The target is a YbjN domain-containing protein from Paracoccaceae. Its site combines strands bearing hydrophobic and polar side chains with loops rich in acidic residues. The binder is a nanobody.

Target sequence: MTRLALFALPFALLTTATLAQDAAPPAQLGTDPGAILEVARGFGAAQMEAADRAGRPLVTGMLNGTRYGVLMYGCDEGDGCDSVQFFATFSESGSTLEFLNQWNADKRFGSAYLQEDGDVILHYSTSIRYGVNQRNFEDTFDVWQVTLNQFVNRLSGLPDDAAR

Starting nanobody: EVQLVESGGGLVQAGGFLRLSCELRGSKSSKAALAWFRQAPGKEREFVAGMSYSPDYAEFVKGRFTISRDNAKSTVYLQMSSLKPEDTAIYFCARISLSLDETLPAYANYWGRGTQVTVSS

Co-folded model of the target and the binder:
Amino acid sequence: MTRLALFALPFALLTTATLAQDAAPPAQLGTDPGAILEVARGFGAAQMEAADRAGRPLVTGMLNGTRYGVLMYGCDEGDGCDSVQFFATFSESGSTLEFLNQWNADKRFGSAYLQEDGDVILHYSTSIRYGVNQRNFEDTFDVWQVTLNQFVNRLSGLPDDAAR
Amino acid sequence: EVQLVESGGGLVQAGGFLRLSCELRGSKSSKAALAWFRQAPGKEREFVAGMSYSPDYAEFVKGRFTISRDNAKSTVYLQMSSLKPEDTAIYFCARISLSLDETLPAYANYWGRGTQVTVSS
């Protein structure tokens, strides 16, 4: 007299989880001067200049007919940089400390100051030391373009968003 | 409106002297920073001397050239002495920025038309 024990084998469905291949991570900006130049060339004419006496690389370019620069800091030879400064110089603007203070109060992405020689400097700096998302740096450059255009308009007595 | 007017160039024998002048006209600032650059045929434009906060000189002219300023005339002068044939070039005046490296032509906002200096051997 044998009792039948029903072996219930659990059907282990071996689901091979096909990891859907994730989209490639967003491209990182190389922190080298050449990569920064290539971004600049996406917005307008741009060129690499000779490094300054401190060895800092410089890109110059044009945005909506206005000349600007990108000065690079903490660069290793043949390697990346720690930070960038966007800048534009305005000679003969006739601007005042009060005018520039109002700009600085109104805007988040570009500071302006008056030099002893009468030049006005618009500038914006950001760290890139550990790399930045490529699209994010392109957006940073677009923010600079907008800021620069607004500053030129305001210096000219126009609304910040006036078409040029 | 803003103009930089160079004068004082010419032909001189080696060991001779010249004084260049650069007048800034039409500027809203009496404290504008000015510099001298030069360009020899087939060469890049190079820094010679600047008058920002104080005089600054390229190594190849130290002890031979002196830059000075007359604020009342909005003019800088380049006193050139012990001239050599290698000093032969067009000399340009430029308005520069105090906050930027004055030795780079890329930072100059305004340029004069230049004055020729020729040093014969």

All structures and binding effects here come from computation, not measurement. Residues are numbered sequentially along each chain, without an antibody scheme, and belong to the binder unless assigned to the target. Each step is compared with the incumbent, the best design so far.

## Step 1: Arg95 and Ser99

What do Arg95 to Gln and Ser99 to Glu, both in CDR3, mean for target engagement?

Weaker engagement is predicted. Arg95 forms salt bridges with target Glu92 and Asp119, and Ser99 hydrogen-bonds to target Gln115. The variant has no reliable pose, but removing positive charge and adding negative charge plausibly suits these acids poorly.

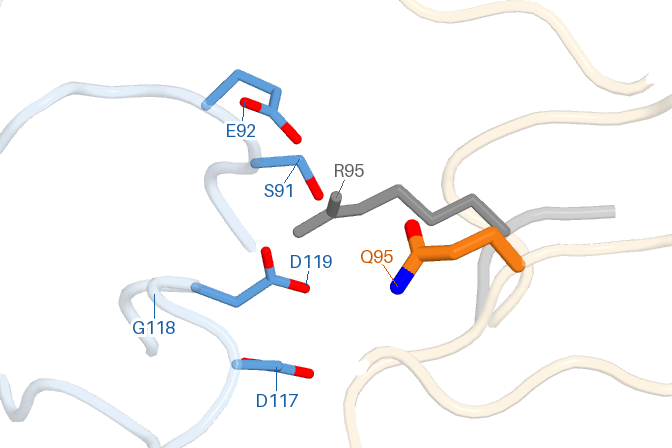
Arg95 to Gln near target Glu92 and Asp119, with the old side chain gray, the new one orange and target residues blue. Only one of the repeated predictions is pictured each time, with dashes for its possible hydrogen bonds; the text follows the consensus of the predictions, so the two can differ.

## Step 2: Ser27 and Leu100

Is Ser27 to Glu with Leu100 to Asn deleterious to binding?

No, the pair is predicted to be roughly neutral, and the incumbent stays. In CDR1, Glu27 trades a hydrogen bond to target Glu92 for a like charge near target Asp119. In CDR3, Asn100 gives up leucine's packing against target Phe87. A new hydrogen bond from Tyr53 to target Glu116 may compensate.

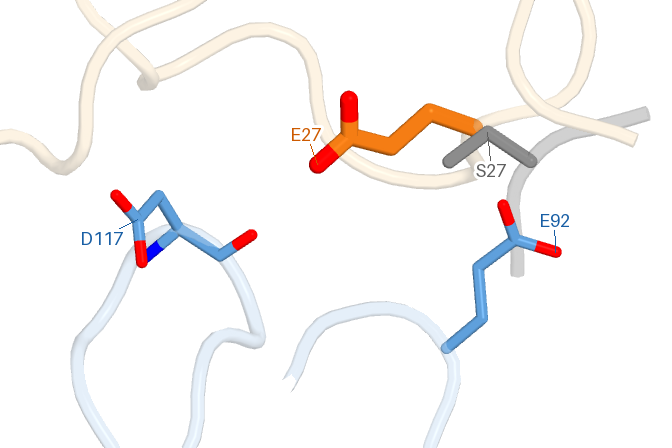
Ser27 to Glu near target Glu92 and Asp117.

## Step 3: Ser97 and Leu98

Do Ser97 to Glu and Leu98 to Tyr improve recognition?

No, predicted recognition worsens greatly. In the incumbent's CDR3, Ser97 hydrogen-bonds to target Gln115 and Leu98 rests against target Glu116 and Asp117. Added charge or bulk may fit badly, though the variant's placement is uncertain.

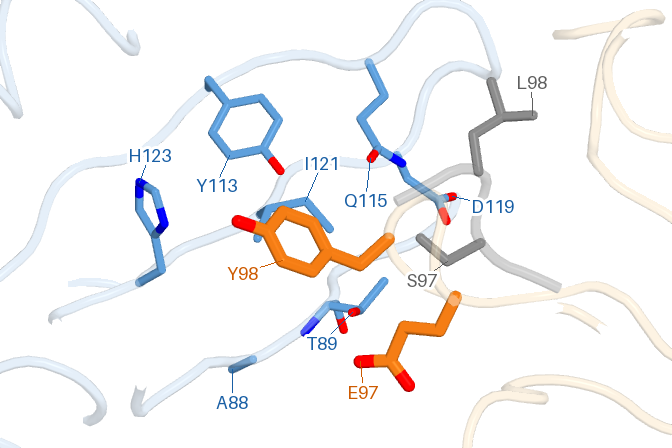
Ser97 to Glu and Leu98 to Tyr, overlaid on the incumbent's pose, near target Gln115, Asp119 and Ile121.

## Step 4: Leu98

Briefly: Leu98 to Val and binding?

The swap impairs predicted binding. Besides packing, Leu98 hydrogen-bonds through its backbone to target Asp117. The shorter, beta-branched valine may disturb this arrangement, but no dependable pose confirms it.

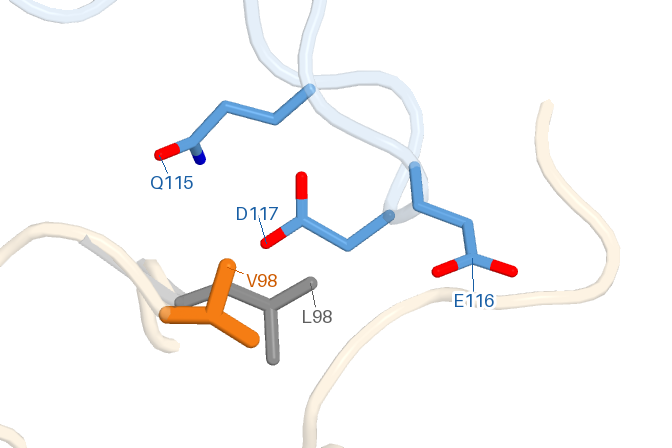
Leu98 to Val beside target Gln115, Glu116 and Asp117.

## Step 5: Arg95 and Ser97

How does engagement respond to Arg95 to Asn with Ser97 to Tyr?

Much weaker engagement is expected. Asparagine cannot reproduce arginine's salt bridges, and tyrosine may crowd the spot where serine meets target Gln115. The pose is unresolved, and neither swap is isolated.

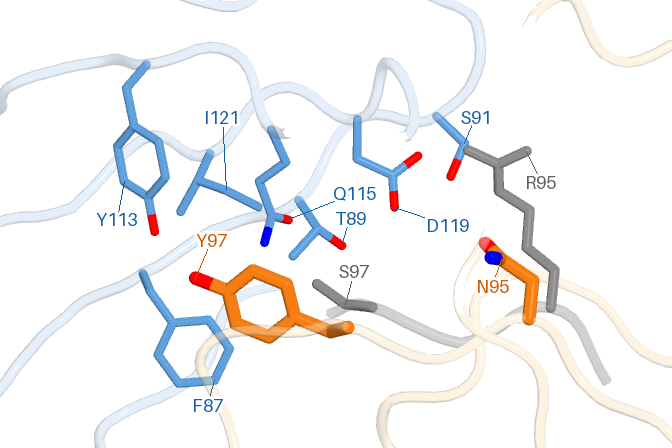
Arg95 to Asn and Ser97 to Tyr near target Thr89, Gln115 and Asp119.

## Step 6: Ser27 and Ser99

Are Ser27 to Tyr and Ser99 to Thr deleterious?

Yes, predicted binding suffers severely. The serines hydrogen-bond to target Glu92 and Gln115, respectively. Both replacements keep a hydroxyl, so shape may be the problem, although the variant cannot be placed with confidence.

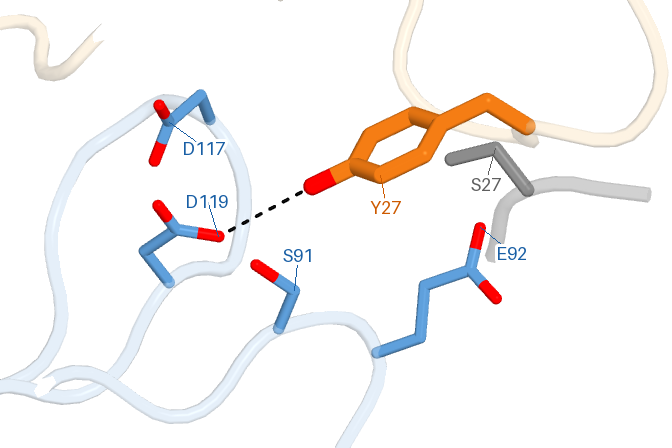
Ser27 to Tyr near target Glu92 and Asp119.

## Step 7: Arg95 and Leu98

Does Arg95 to Tyr with Leu98 to Asn confer better recognition?

No, computed recognition is far worse, with no trustworthy pose. The likely costs are arginine's charge pairing and leucine's packing along target Glu116 and Asp117. The starting design remains the incumbent.

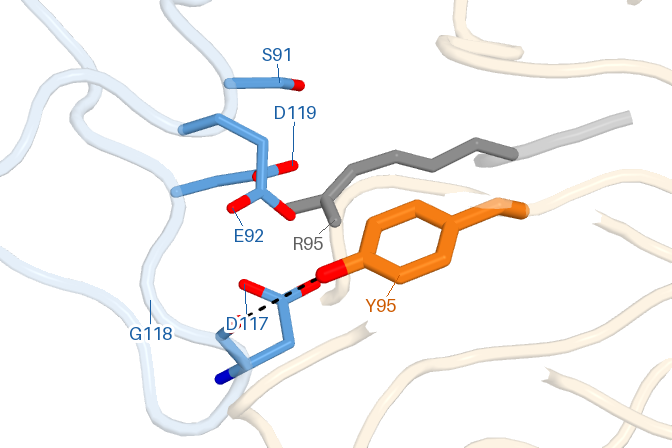
Arg95 to Tyr near target Glu92, Asp117 and Asp119.

## Step 8: Tyr107

In short, what does Tyr107 to Leu do to binding?

It greatly improves predicted binding and is carried forward. Like tyrosine, this CDR3 leucine lies against target Leu58 and Phe87, while the neighboring Ala108 backbone gains a hydrogen bond to target Arg67. A smaller, wholly nonpolar side chain may let the loop settle better onto these strands.

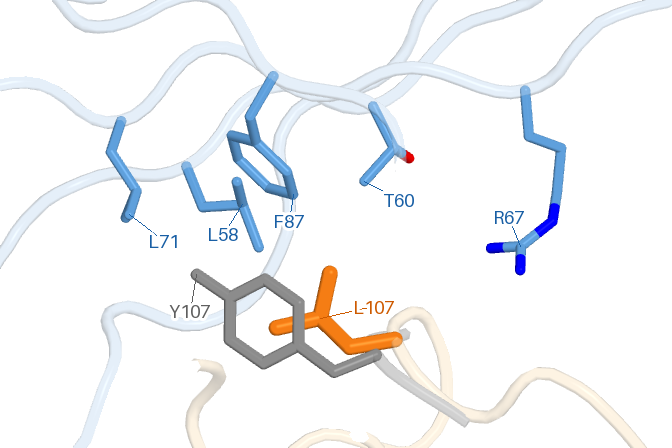
Tyr107 to Leu near target Leu58, Arg67 and Phe87.

## Step 9: Ser30 and Glu102

What follows for engagement from Ser30 to Lys with Glu102 to Ile?

Modelled engagement weakens. In the incumbent's CDR3, Glu102 forms a salt bridge with target Arg53, which isoleucine cannot keep. Neither serine nor lysine at CDR1 position 30 touches the target steadily, and Lys28 loses its hydrogen bonds with target Glu92.

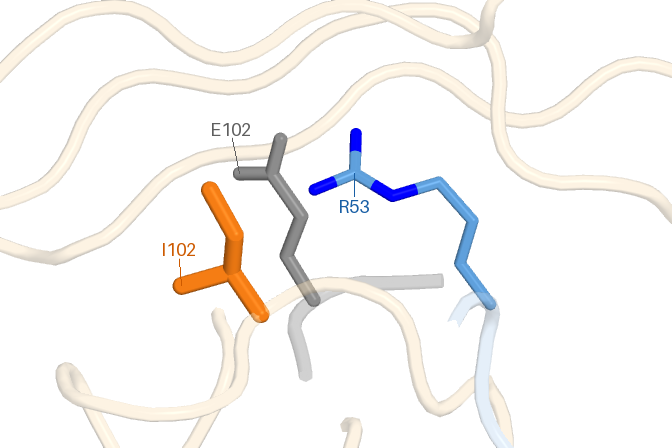
Glu102 to Ile near target Arg53.

## Step 10: Glu102

Is Glu102 to Ile alone deleterious?

Yes, strongly so in the prediction. The bridge to target Arg53 disappears, as do Ser97's hydrogen bonds to target Gln115 and Asp119, suggesting a wider shift in this version of CDR3. The milder loss in step 9 implies that Lys30 cushions the swap.

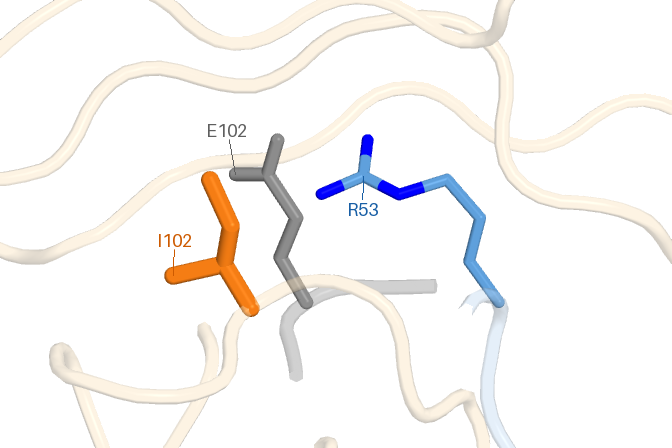
Glu102 to Ile with target Arg53.

## Step 11: Lys28 and Glu102

Do Lys28 to Thr and Glu102 to Leu improve recognition?

No, predicted recognition worsens. In CDR1, Thr28 preserves a backbone hydrogen bond to target Glu92 and also bonds to it through its hydroxyl. Leu102 loses the bridge to target Arg53, and Ser97 lets go of the same partners as before, so the pattern resembles step 10.

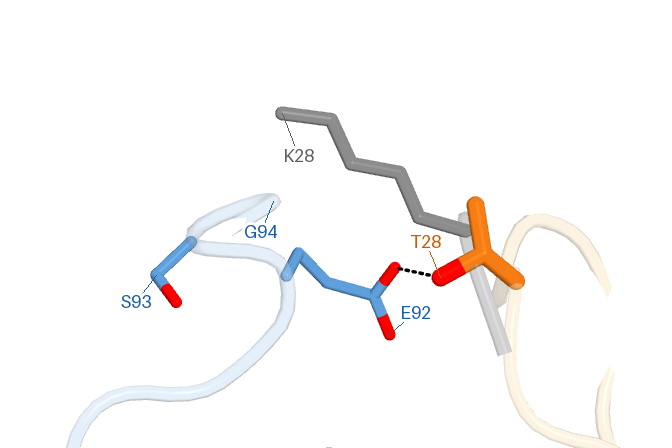
Lys28 to Thr near target Glu92 and Ser93.

## Step 12: Ser30 and Leu34

Briefly: Ser30 to Lys with Leu34 to Met, and binding?

Predicted binding improves, and both CDR1 swaps join the incumbent. Lys30 makes a backbone-to-backbone hydrogen bond with target Asp117, where serine has no steady contact, although Arg95 loses its bridge to target Glu92. Lysine's charge may suit the acidic loop. Position 34 makes no lasting contact either way, but methionine could contribute indirectly.

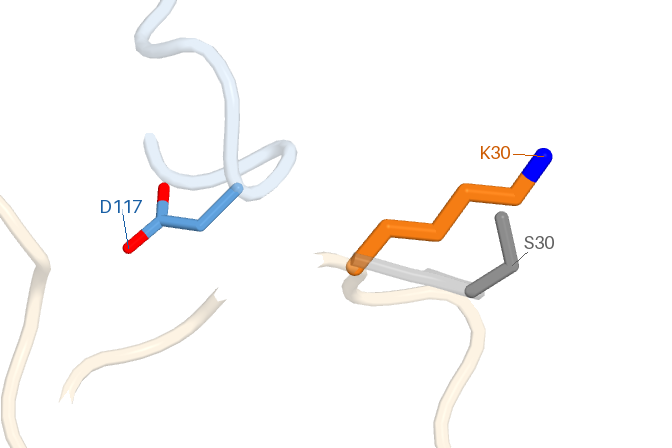
Ser30 to Lys beside target Asp117.

## Step 13: Ser99 and Glu102

What do Ser99 to Gly and Glu102 to Ile mean for engagement?

Stronger engagement is predicted, and both are kept. Gly99 loses serine's hydrogen bonds to target Gln115, and Ile102 only grazes target Arg53. However, Leu98 gains a backbone hydrogen bond to target Gln115 and packing against target Glu116, while Thr103 settles against target Arg53. Glycine's flexibility may let the loop accommodate a previously costly swap, but the incumbent has also changed since step 10, so glycine cannot take sole credit.

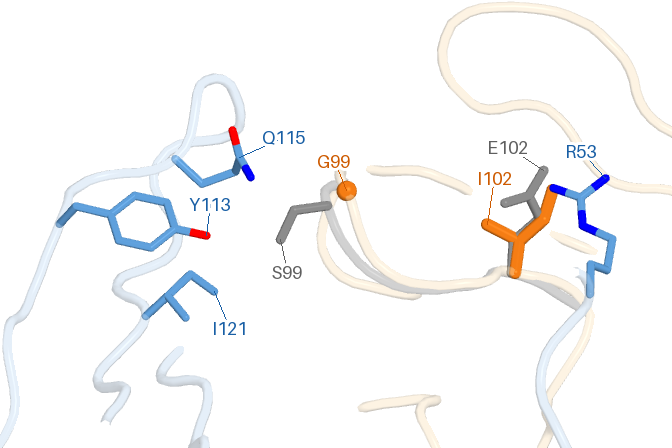
Ser99 to Gly and Glu102 to Ile near target Arg53 and Gln115.

## Step 14: Gly99 and Asp101

Is Gly99 to Arg with Asp101 to Trp deleterious?

Yes, computed binding falls sharply. Asp101 in CDR3 holds target Arg53 through packing, a salt bridge and a hydrogen bond to its backbone, whereas tryptophan finds no stable contact. Arg99 leans on target Gln115, but Leu98 loses its newly gained contacts. Either swap could be responsible.

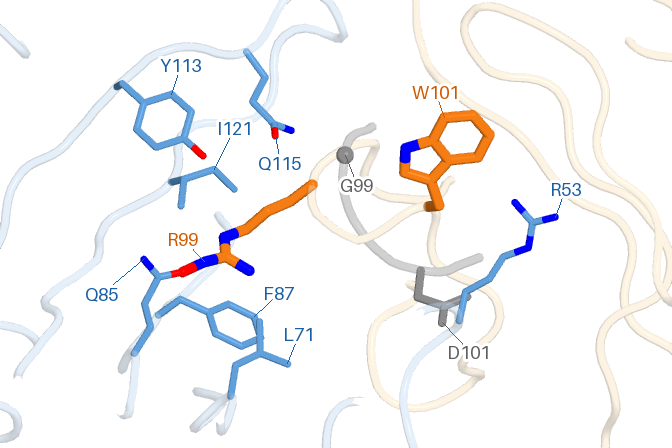
Gly99 to Arg and Asp101 to Trp near target Arg53, Phe87 and Gln115.

## Step 15: Ser29

Does Ser29 to Glu confer improved recognition?

No, predicted recognition is much worse. This CDR1 serine only brushes target Glu92, Asp117 and Asp119. Glutamate presses against target Asp117 and Gly118, and Leu98 loses its packing with target Glu116. Repulsion among the acids probably outweighs the added contact.

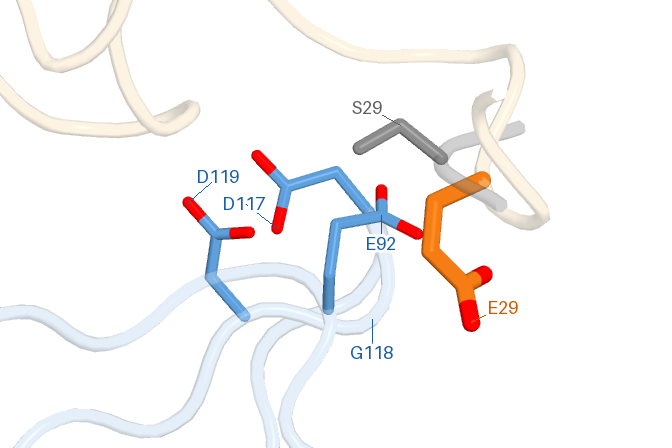
Ser29 to Glu among target Glu92, Asp117, Gly118 and Asp119.

## Step 16: Lys28 and Ala106

In short, how do Lys28 to Thr and Ala106 to Val affect binding?

Little change is predicted, so the incumbent stays. Thr28 keeps the backbone hydrogen bond to target Glu92 and adds another through its side chain. In CDR3, Val106 retains alanine's contacts with target Glu49 and Arg67 and reaches target Thr60, but Leu104 slips off target Ala50. Gains and losses may cancel.

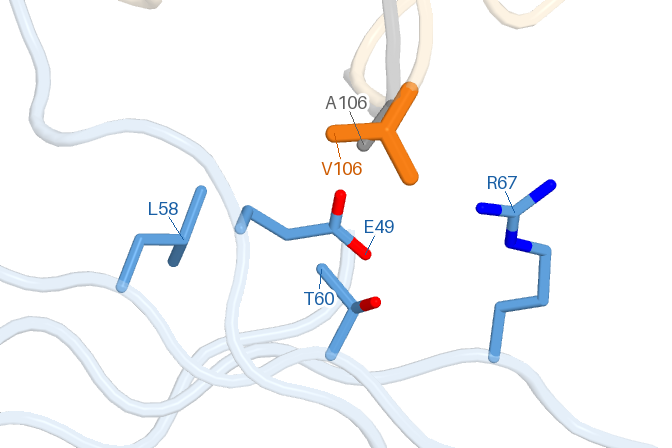
Ala106 to Val near target Glu49, Thr60 and Arg67.

## What the target wants

The best design comes from step 13 and is predicted to bind far better than the start. It carries Ser30 to Lys, Leu34 to Met, Ser99 to Gly, Glu102 to Ile and Tyr107 to Leu.

Final nanobody: EVQLVESGGGLVQAGGFLRLSCELRGSKSKKAAMAWFRQAPGKEREFVAGMSYSPDYAEFVKGRFTISRDNAKSTVYLQMSSLKPEDTAIYFCARISLGLDITLPALANYWGRGTQVTVSS

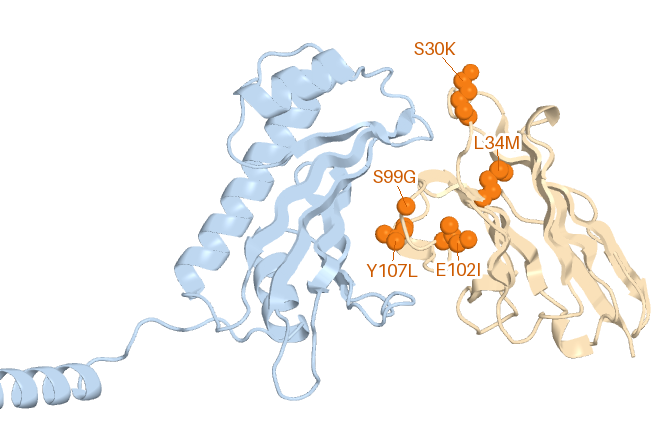
The final complex, with the target pale blue, the binder pale orange and side chains that differ from the start as orange spheres.

CDR3 carries most of this confidently modelled interface. The predictions favor leucine over tyrosine at 107, against target Leu58 and Phe87. They favor keeping positive Arg95 by target Asp117 and Asp119, small polar Ser97, and Leu98 along the target's Gln115 to Asp117 stretch. Acidic Asp101 and CDR2's Asp56 pair with target Arg53, while CDR1 adds hydrogen bonds to target Glu92 and a salt bridge from Lys31 to target Glu116. Lys30 with Met34, and Gly99 with Ile102, are favored as pairs.

The predictions disfavor glutamate at 29, valine at 98 and, on evidence from paired swaps only, losing Arg95 or enlarging 97 or 101. They favor keeping Glu102 in the designs with Ser99, and accept a hydrophobic residue there only alongside Gly99, Lys30 and Met34.